# Shaping a minibinder against a VRR-NUC domain protein

The starting design is an 84-residue minibinder that rests its first and third helices against a VRR-NUC domain-containing protein from Hymenobacteraceae.

Target sequence: MALAKKHDQLPLDLGQLYAADITGAILAFLTHYGYTVWRQNTTGIYDAAKARWRVNPQSRRGVPDIIGFRNRDGLFIGVEVKAGRDQLRDDQRTFLNELRAAGGLAFVAHDFAQFQQSFELRGLHCQVV

Starting binder: SITPEEVIEALKKLAKKKSDSIFDVDSNSKPKEEIRKELKEYEKEFKEIQELVKKYGYEEDEKIKALLELTKKQLKYLREKLNQ

On binder helix 1, F23 lies against target S118, L121 and R122, and V25 against target R93 and L96. D24 and D26 form salt bridges with target R100 and R93, respectively. On helix 3, L67 meets target V128, L70 and Y77 flank target L121, and Q74 hydrogen-bonds to that leucine's backbone.

All structures and changes in binding described here are computed, and none has been checked by experiment. Each candidate is compared with the incumbent, the best design so far. Residues belong to the binder unless marked as the target's.

## Helix 1 and the neighboring helix 3

Problem: What does V to I at position 7, in helix 1, do?

Solution: Predicted affinity is about level, and V7 stays. Neither side chain makes lasting contact with the target, so the extra carbon presumably has little to act on.

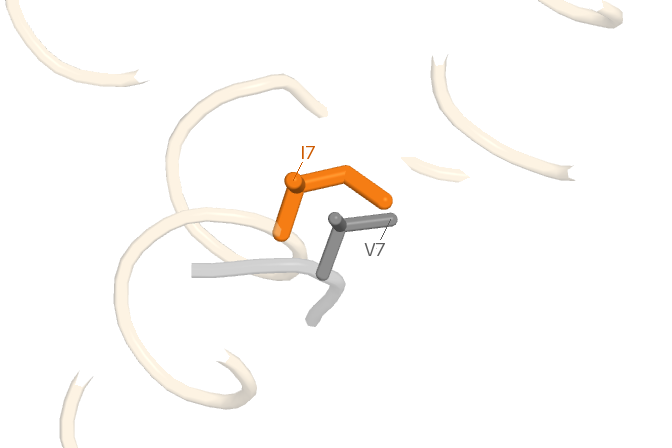
V to I at position 7, with no target residue near enough to draw; close-ups show old side chains in gray, new ones in orange and target residues in blue. Each close-up shows one of several predicted models, with close polar atoms joined by dashes; only those that persist from model to model count as bonds in the text.

Problem: How does I to M at position 22 fare?

Solution: The substitution is computed to be neutral and is not kept. Neither isoleucine nor the more flexible methionine engages the target steadily, although nearby S19 gains contact with target R122.

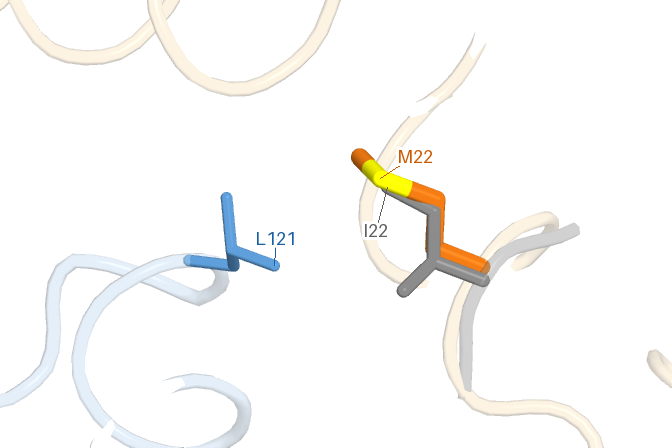
I to M at position 22, beside target L121.

Problem: What follows from F to Q at position 23 with Q to D at position 74?

Solution: This candidate is predicted to bind far worse. The model cannot place it reliably, so its contacts are unknown. Removing the ring from target L121 and putting a short acid in place of the amide bonded to its backbone could each be costly.

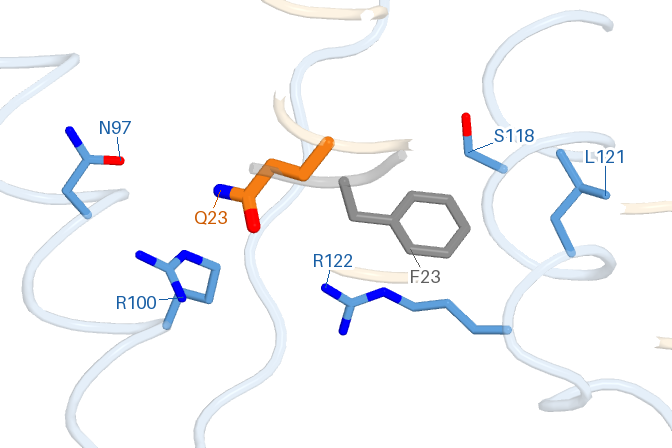
F to Q at position 23, overlaid on the earlier pose, with target N97, R100, S118, L121 and R122.

Problem: Does K to A at position 12, in helix 1, matter?

Solution: By the model, binding is about as likely as before, and the incumbent stands. Lysine and alanine both only graze target V128, which suggests that the long charged chain adds little there.

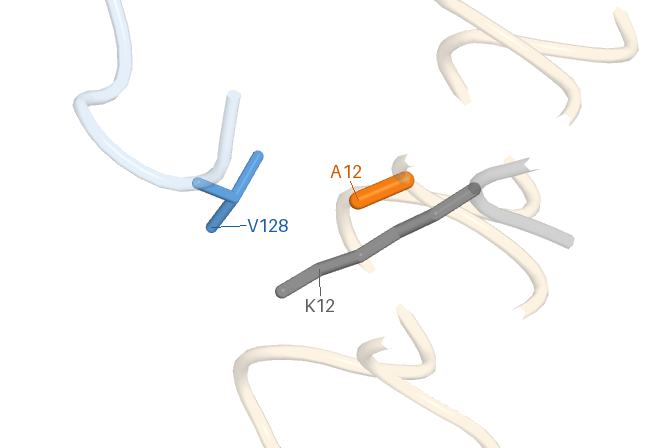
K to A at position 12, near target V128.

Problem: What about A to K at position 66, in helix 3?

Solution: Predicted affinity hardly moves, so A66 remains. Lysine reaches target V128, which alanine only brushes, while F23 loses contact with target S118. An added contact need not bring a net gain.

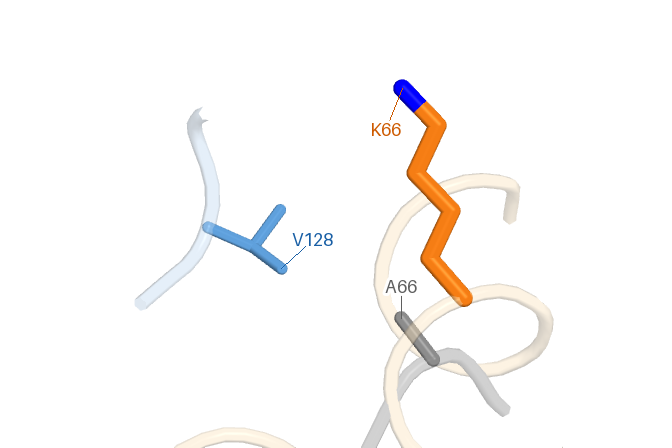
A to K at position 66, with target V128.

## The end of helix 1

Problem: How does a candidate with D to E at position 26 and L to E at position 70 compare?

Solution: The pair is computed to be unfavorable. The binder shifts, and position 26 trades its salt bridge with target R93 for hydrogen bonds to target Q114 and S118 and, through backbone, target H110. E70 only skims target L121 and R122, where leucine sat against target L121 and G123. F23 moves over to target L96 and R100. A charge in place of leucine may suit this nonpolar surface poorly, but neither substitution is isolated.

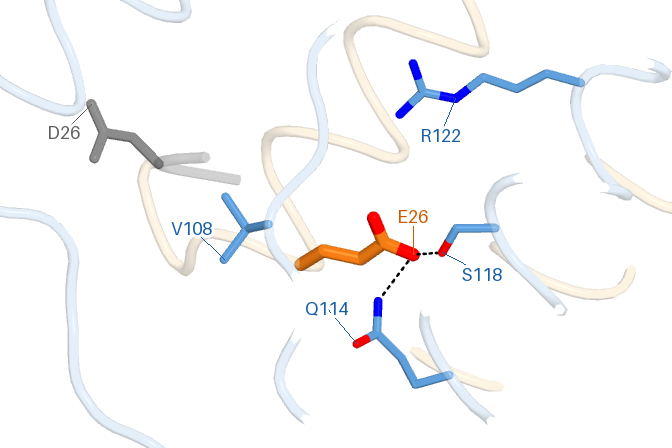
D to E at position 26, with the old binder overlaid on the new pose, beside target V108, Q114, S118 and R122.

Problem: What comes of F to Y at position 23 with S to Q at position 27?

Solution: Predicted affinity rises sharply, and this candidate becomes the incumbent. In a shifted pose, the ring at 23 leaves target S118, L121 and R122 for target R100 and A106, and Y23 hydrogen-bonds to target N97. Q27 reaches target V108, whereas serine had no regular partner. Tyrosine's ring and hydroxyl plausibly suit this partly polar site, though the gain belongs to the pair.

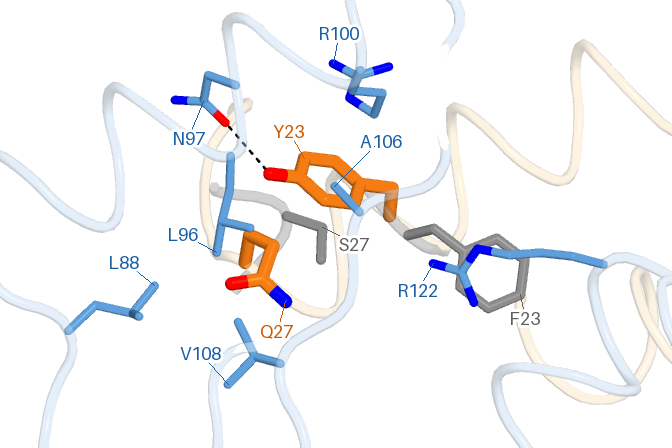
F to Y at position 23 and S to Q at position 27, with target L88, L96, N97, R100, A106, V108 and R122.

Problem: What happens with Y to F at position 23 alone?

Solution: The candidate is far less likely to bind, by the model, so Y23 stays. The hydrogen bond to target N97 disappears, the pose shifts and the ring returns to target L121. D26 pairs with target R93 again, and Q27 leaves target V108. The hydroxyl appears to hold the new pose, which Q27 alone does not sustain.

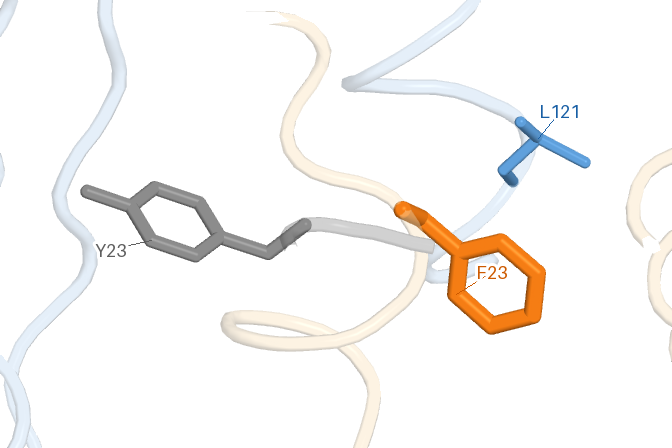
Y to F at position 23, with the old binder overlaid on the new pose, beside target L121.

Problem: How does D to E at position 26 fare by itself?

Solution: It is computed to be favorable and is carried forward. Aspartate scarcely reaches target S118, while glutamate, a carbon longer, hydrogen-bonds to it and forms a salt bridge with target R122. The charge is unchanged, so reach is the likely advantage.

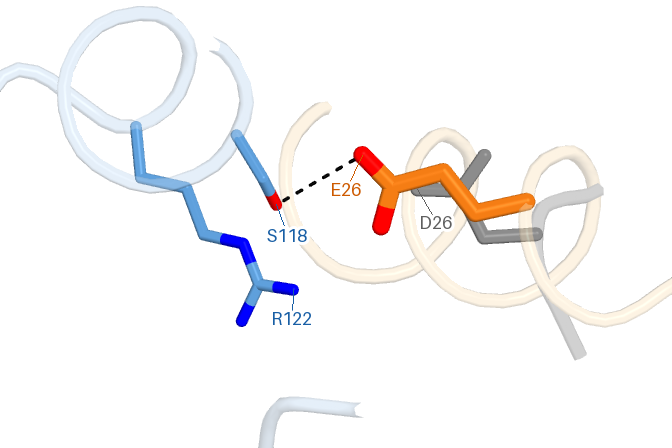
D to E at position 26, with target S118 and R122.

Problem: What is the effect of D to E at position 20 with Y to V at position 77?

Solution: Predicted affinity falls. E20 keeps the salt bridge with target R100 but loses the backbone hydrogen bond to it, and V77, like tyrosine, contacts target L121. E26 also loses its bonds to target S118 and R122. Either the longer acid or the smaller helix 3 side chain could be responsible.

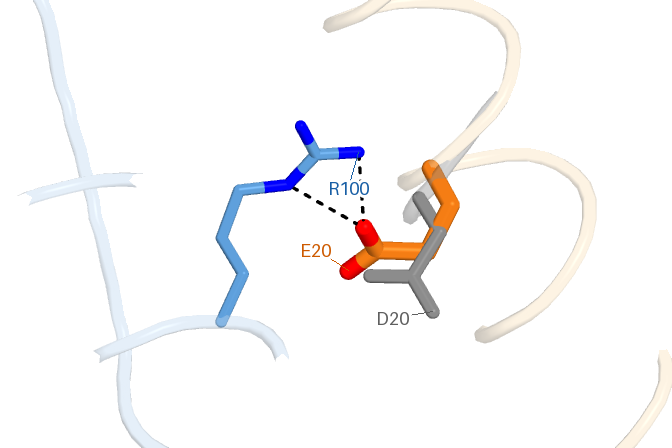
D to E at position 20, with target R100.

Problem: How does Q to L at position 27 compare?

Solution: This candidate is predicted to bind worse. Position 27 gives up target V108 for contact with target L96 and a backbone hydrogen bond to target R93, while L70 moves from target R122 to L121. These reasonable-looking contacts do not explain the decline.

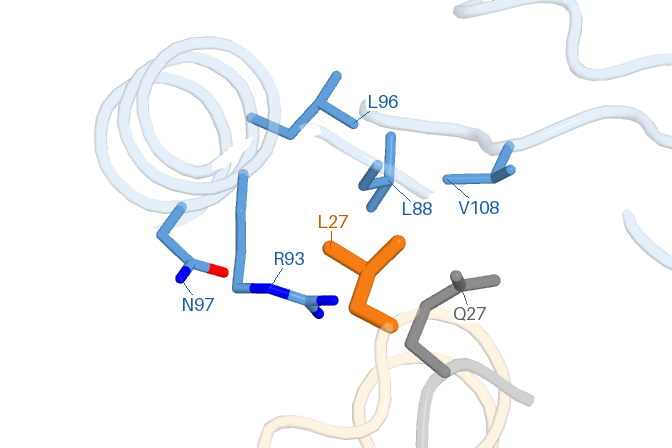
Q to L at position 27, among target L88, R93, L96, N97 and V108.

Problem: What does D to A at position 24 do?

Solution: Predicted affinity holds roughly steady, and D24 is retained. Alanine loses the salt bridge with target R100 and finds no replacement. That bridge seems dispensable, perhaps because D20 also offers the arginine a negative charge.

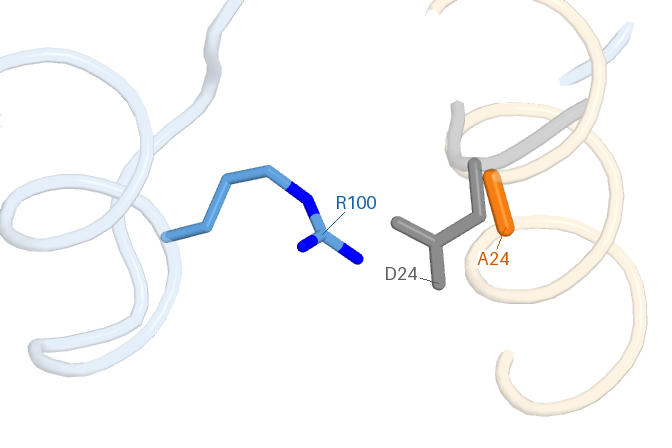
D to A at position 24, with target R100.

Problem: What about Q to V at position 27?

Solution: The candidate is predicted to bind better and becomes the incumbent. Like leucine, valine leaves target V108, rests on target L96 and makes a backbone hydrogen bond to target R93. Here, however, Y23 also gains hydrogen bonds to the backbone of target L96 and N97. The compact valine may let the helix seat more closely. That apparently outweighs the loss of the D24 and E26 salt bridges and the approach of K16 to the similarly charged target R100.

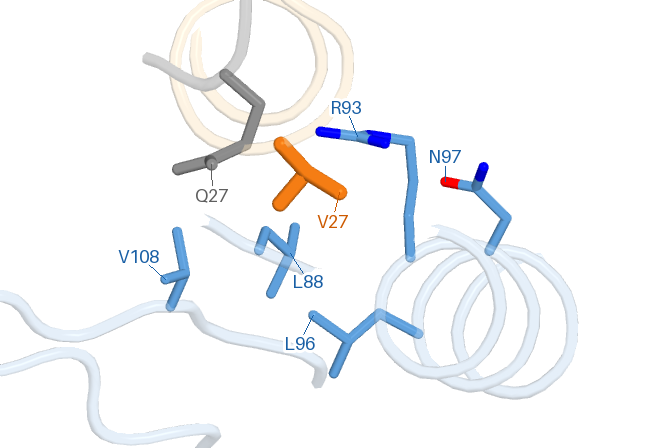
Q to V at position 27, among target L88, R93, L96, N97 and V108.

## Helix 3, the target's tail and the site around position 23

Problem: What follows from K to M at position 63, in helix 3?

Solution: Binding becomes less likely, by the model. Methionine settles against target V128, which lysine only grazes, but V27 loses target L96 and N28 loses its hydrogen bond to target N97. These distant losses may matter more than the local gain and the restored D24 and E26 salt bridges.

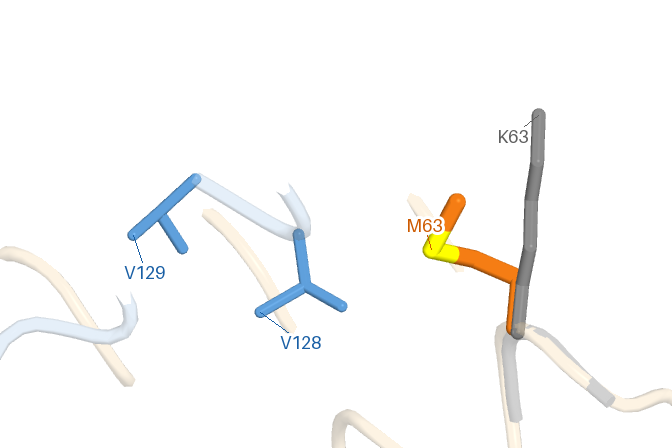
K to M at position 63, with target V128 and V129.

Problem: How does Y to F at position 23 fare in the present incumbent?

Solution: It is computed to be about neutral, and Y23 stays. Phenylalanine loses tyrosine's hydrogen bonds but remains against target L96, N97, R100 and A106. The same substitution was very costly earlier, so E26 and V27, both acquired since, may now help keep the ring in place.

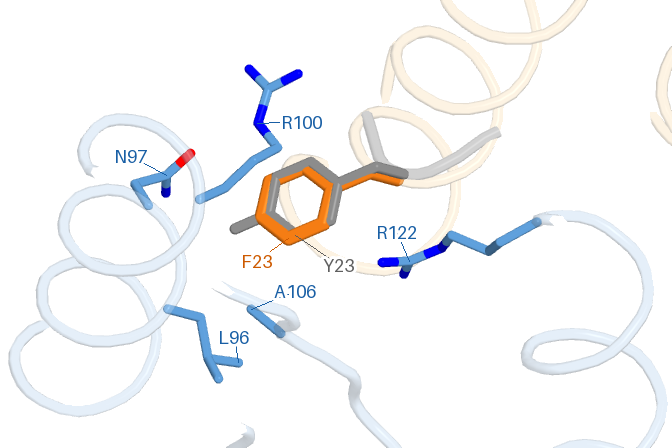
Y to F at position 23, with target L96, N97, R100, A106 and R122.

Problem: What does K to V at position 63 do?

Solution: The substitution is computed to be unfavorable. Valine, like lysine, hardly reaches target V128. As with methionine, N28 loses its bond to target N97 and V27 leaves target L96, this time for target L88. The cost again seems to arise at the end of helix 1.

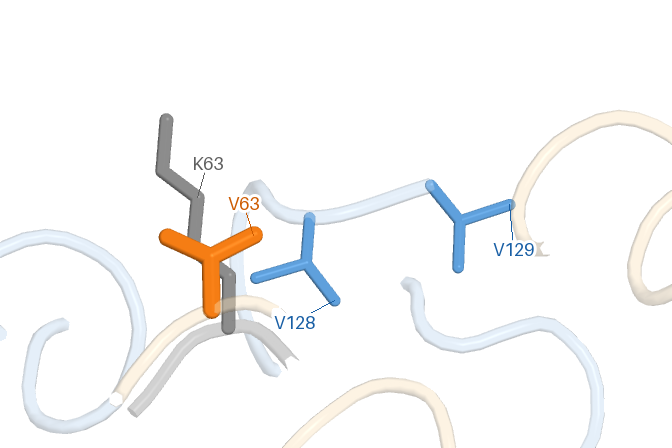
K to V at position 63, with target V128 and V129.

Problem: How does K to F at position 63 compare?

Solution: The candidate is predicted to bind about equally well, so K63 remains. In place of lysine's glancing contact, the ring meets both ends of the target chain, at target M1, L3, A4, V128 and V129. Helix 1 keeps its contacts, which may explain the lack of a penalty. Chain ends are often mobile, so touching them may offer little.

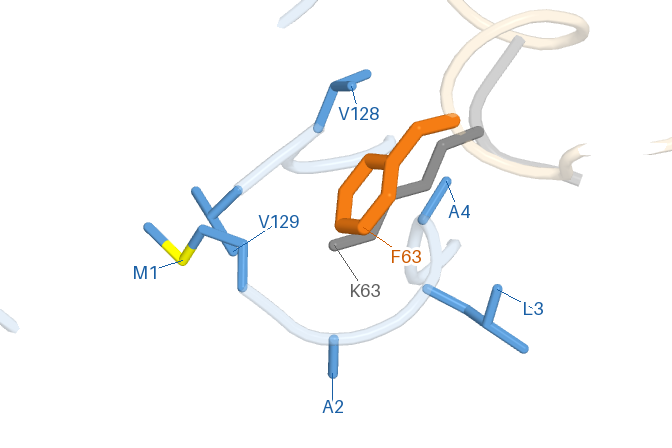
K to F at position 63, with target M1, A2, L3, A4, V128 and V129.

Problem: What comes of L to R at position 70 with Q to S at position 74?

Solution: Predicted affinity falls steeply. R70 keeps leucine's contacts with target L121 and G123 and hydrogen-bonds to the backbone of target V129. The shorter S74 loses glutamine's bond to the backbone of target L121. I22, V27 and N28 also lose their hold on target L121, L96 and N97, respectively. The missing backbone bond and the new charge are both plausible causes, and this candidate cannot separate them.

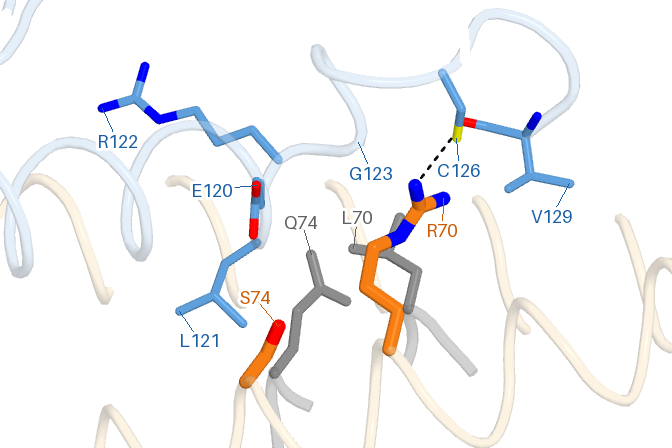
L to R at position 70 and Q to S at position 74, with target E120, L121, R122, G123, C126 and V129.

Problem: What is the effect of Y to Q at position 23?

Solution: By the model, this candidate is far less likely to bind. Glutamine still touches target R100 and hydrogen-bonds to target R122, but it loses target A106 and the bonds to target L96 and N97. N28 also releases target N97. Since phenylalanine is tolerated in this same incumbent, the aromatic ring appears to be the essential part.

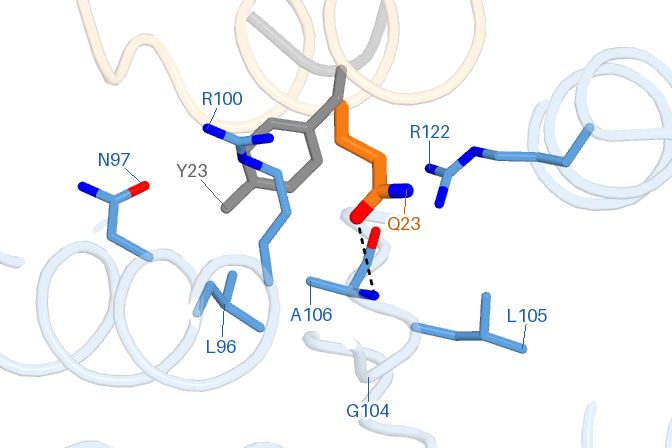
Y to Q at position 23, with target L96, N97, R100, G104, L105, A106 and R122.

## The whole interface

The best design carries F to Y at position 23, D to E at position 26 and S to V at position 27, the last by way of glutamine. It is predicted to bind far better than the start, with a confidently modelled interface.

Final binder: SITPEEVIEALKKLAKKKSDSIYDVEVNSKPKEEIRKELKEYEKEFKEIQELVKKYGYEEDEKIKALLELTKKQLKYLREKLNQ

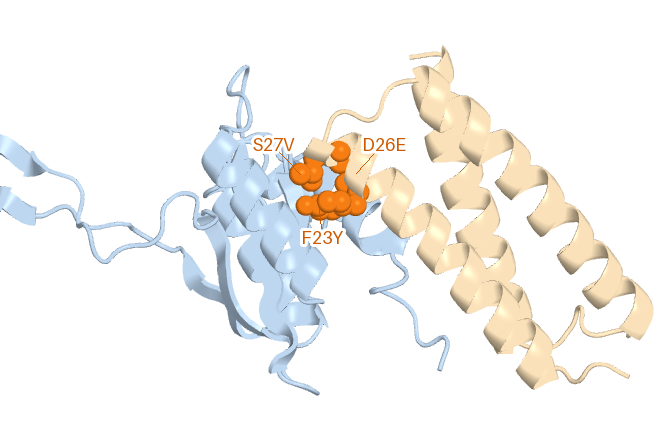
The final complex, with the target pale blue, the binder pale orange and the side chains that differ from the start as orange spheres.

The predictions favor an aromatic ring at position 23, lying against target R100 and A106. Tyrosine is the safer choice: it also bonds to target N97, and phenylalanine matches it only in the design carrying E26 and V27. In this pose, position 26 favors glutamate, long enough to reach target S118, and position 27 favors compact valine against target L96. D20 pairs with target R100, and N28 bonds to target N97.

On helix 3, the predictions favor keeping L70 and Y77 against target L121 and the Q74 amide on its backbone, although the evidence for these positions, as for D20, comes from paired substitutions. They argue against glutamine at 23, leucine at 27, methionine or valine at 63 and, more tentatively, a charge at 70. Extra contact with the tail around target V128 brings no predicted gain, and the candidates that break the bond between N28 and target N97 are all predicted to bind worse.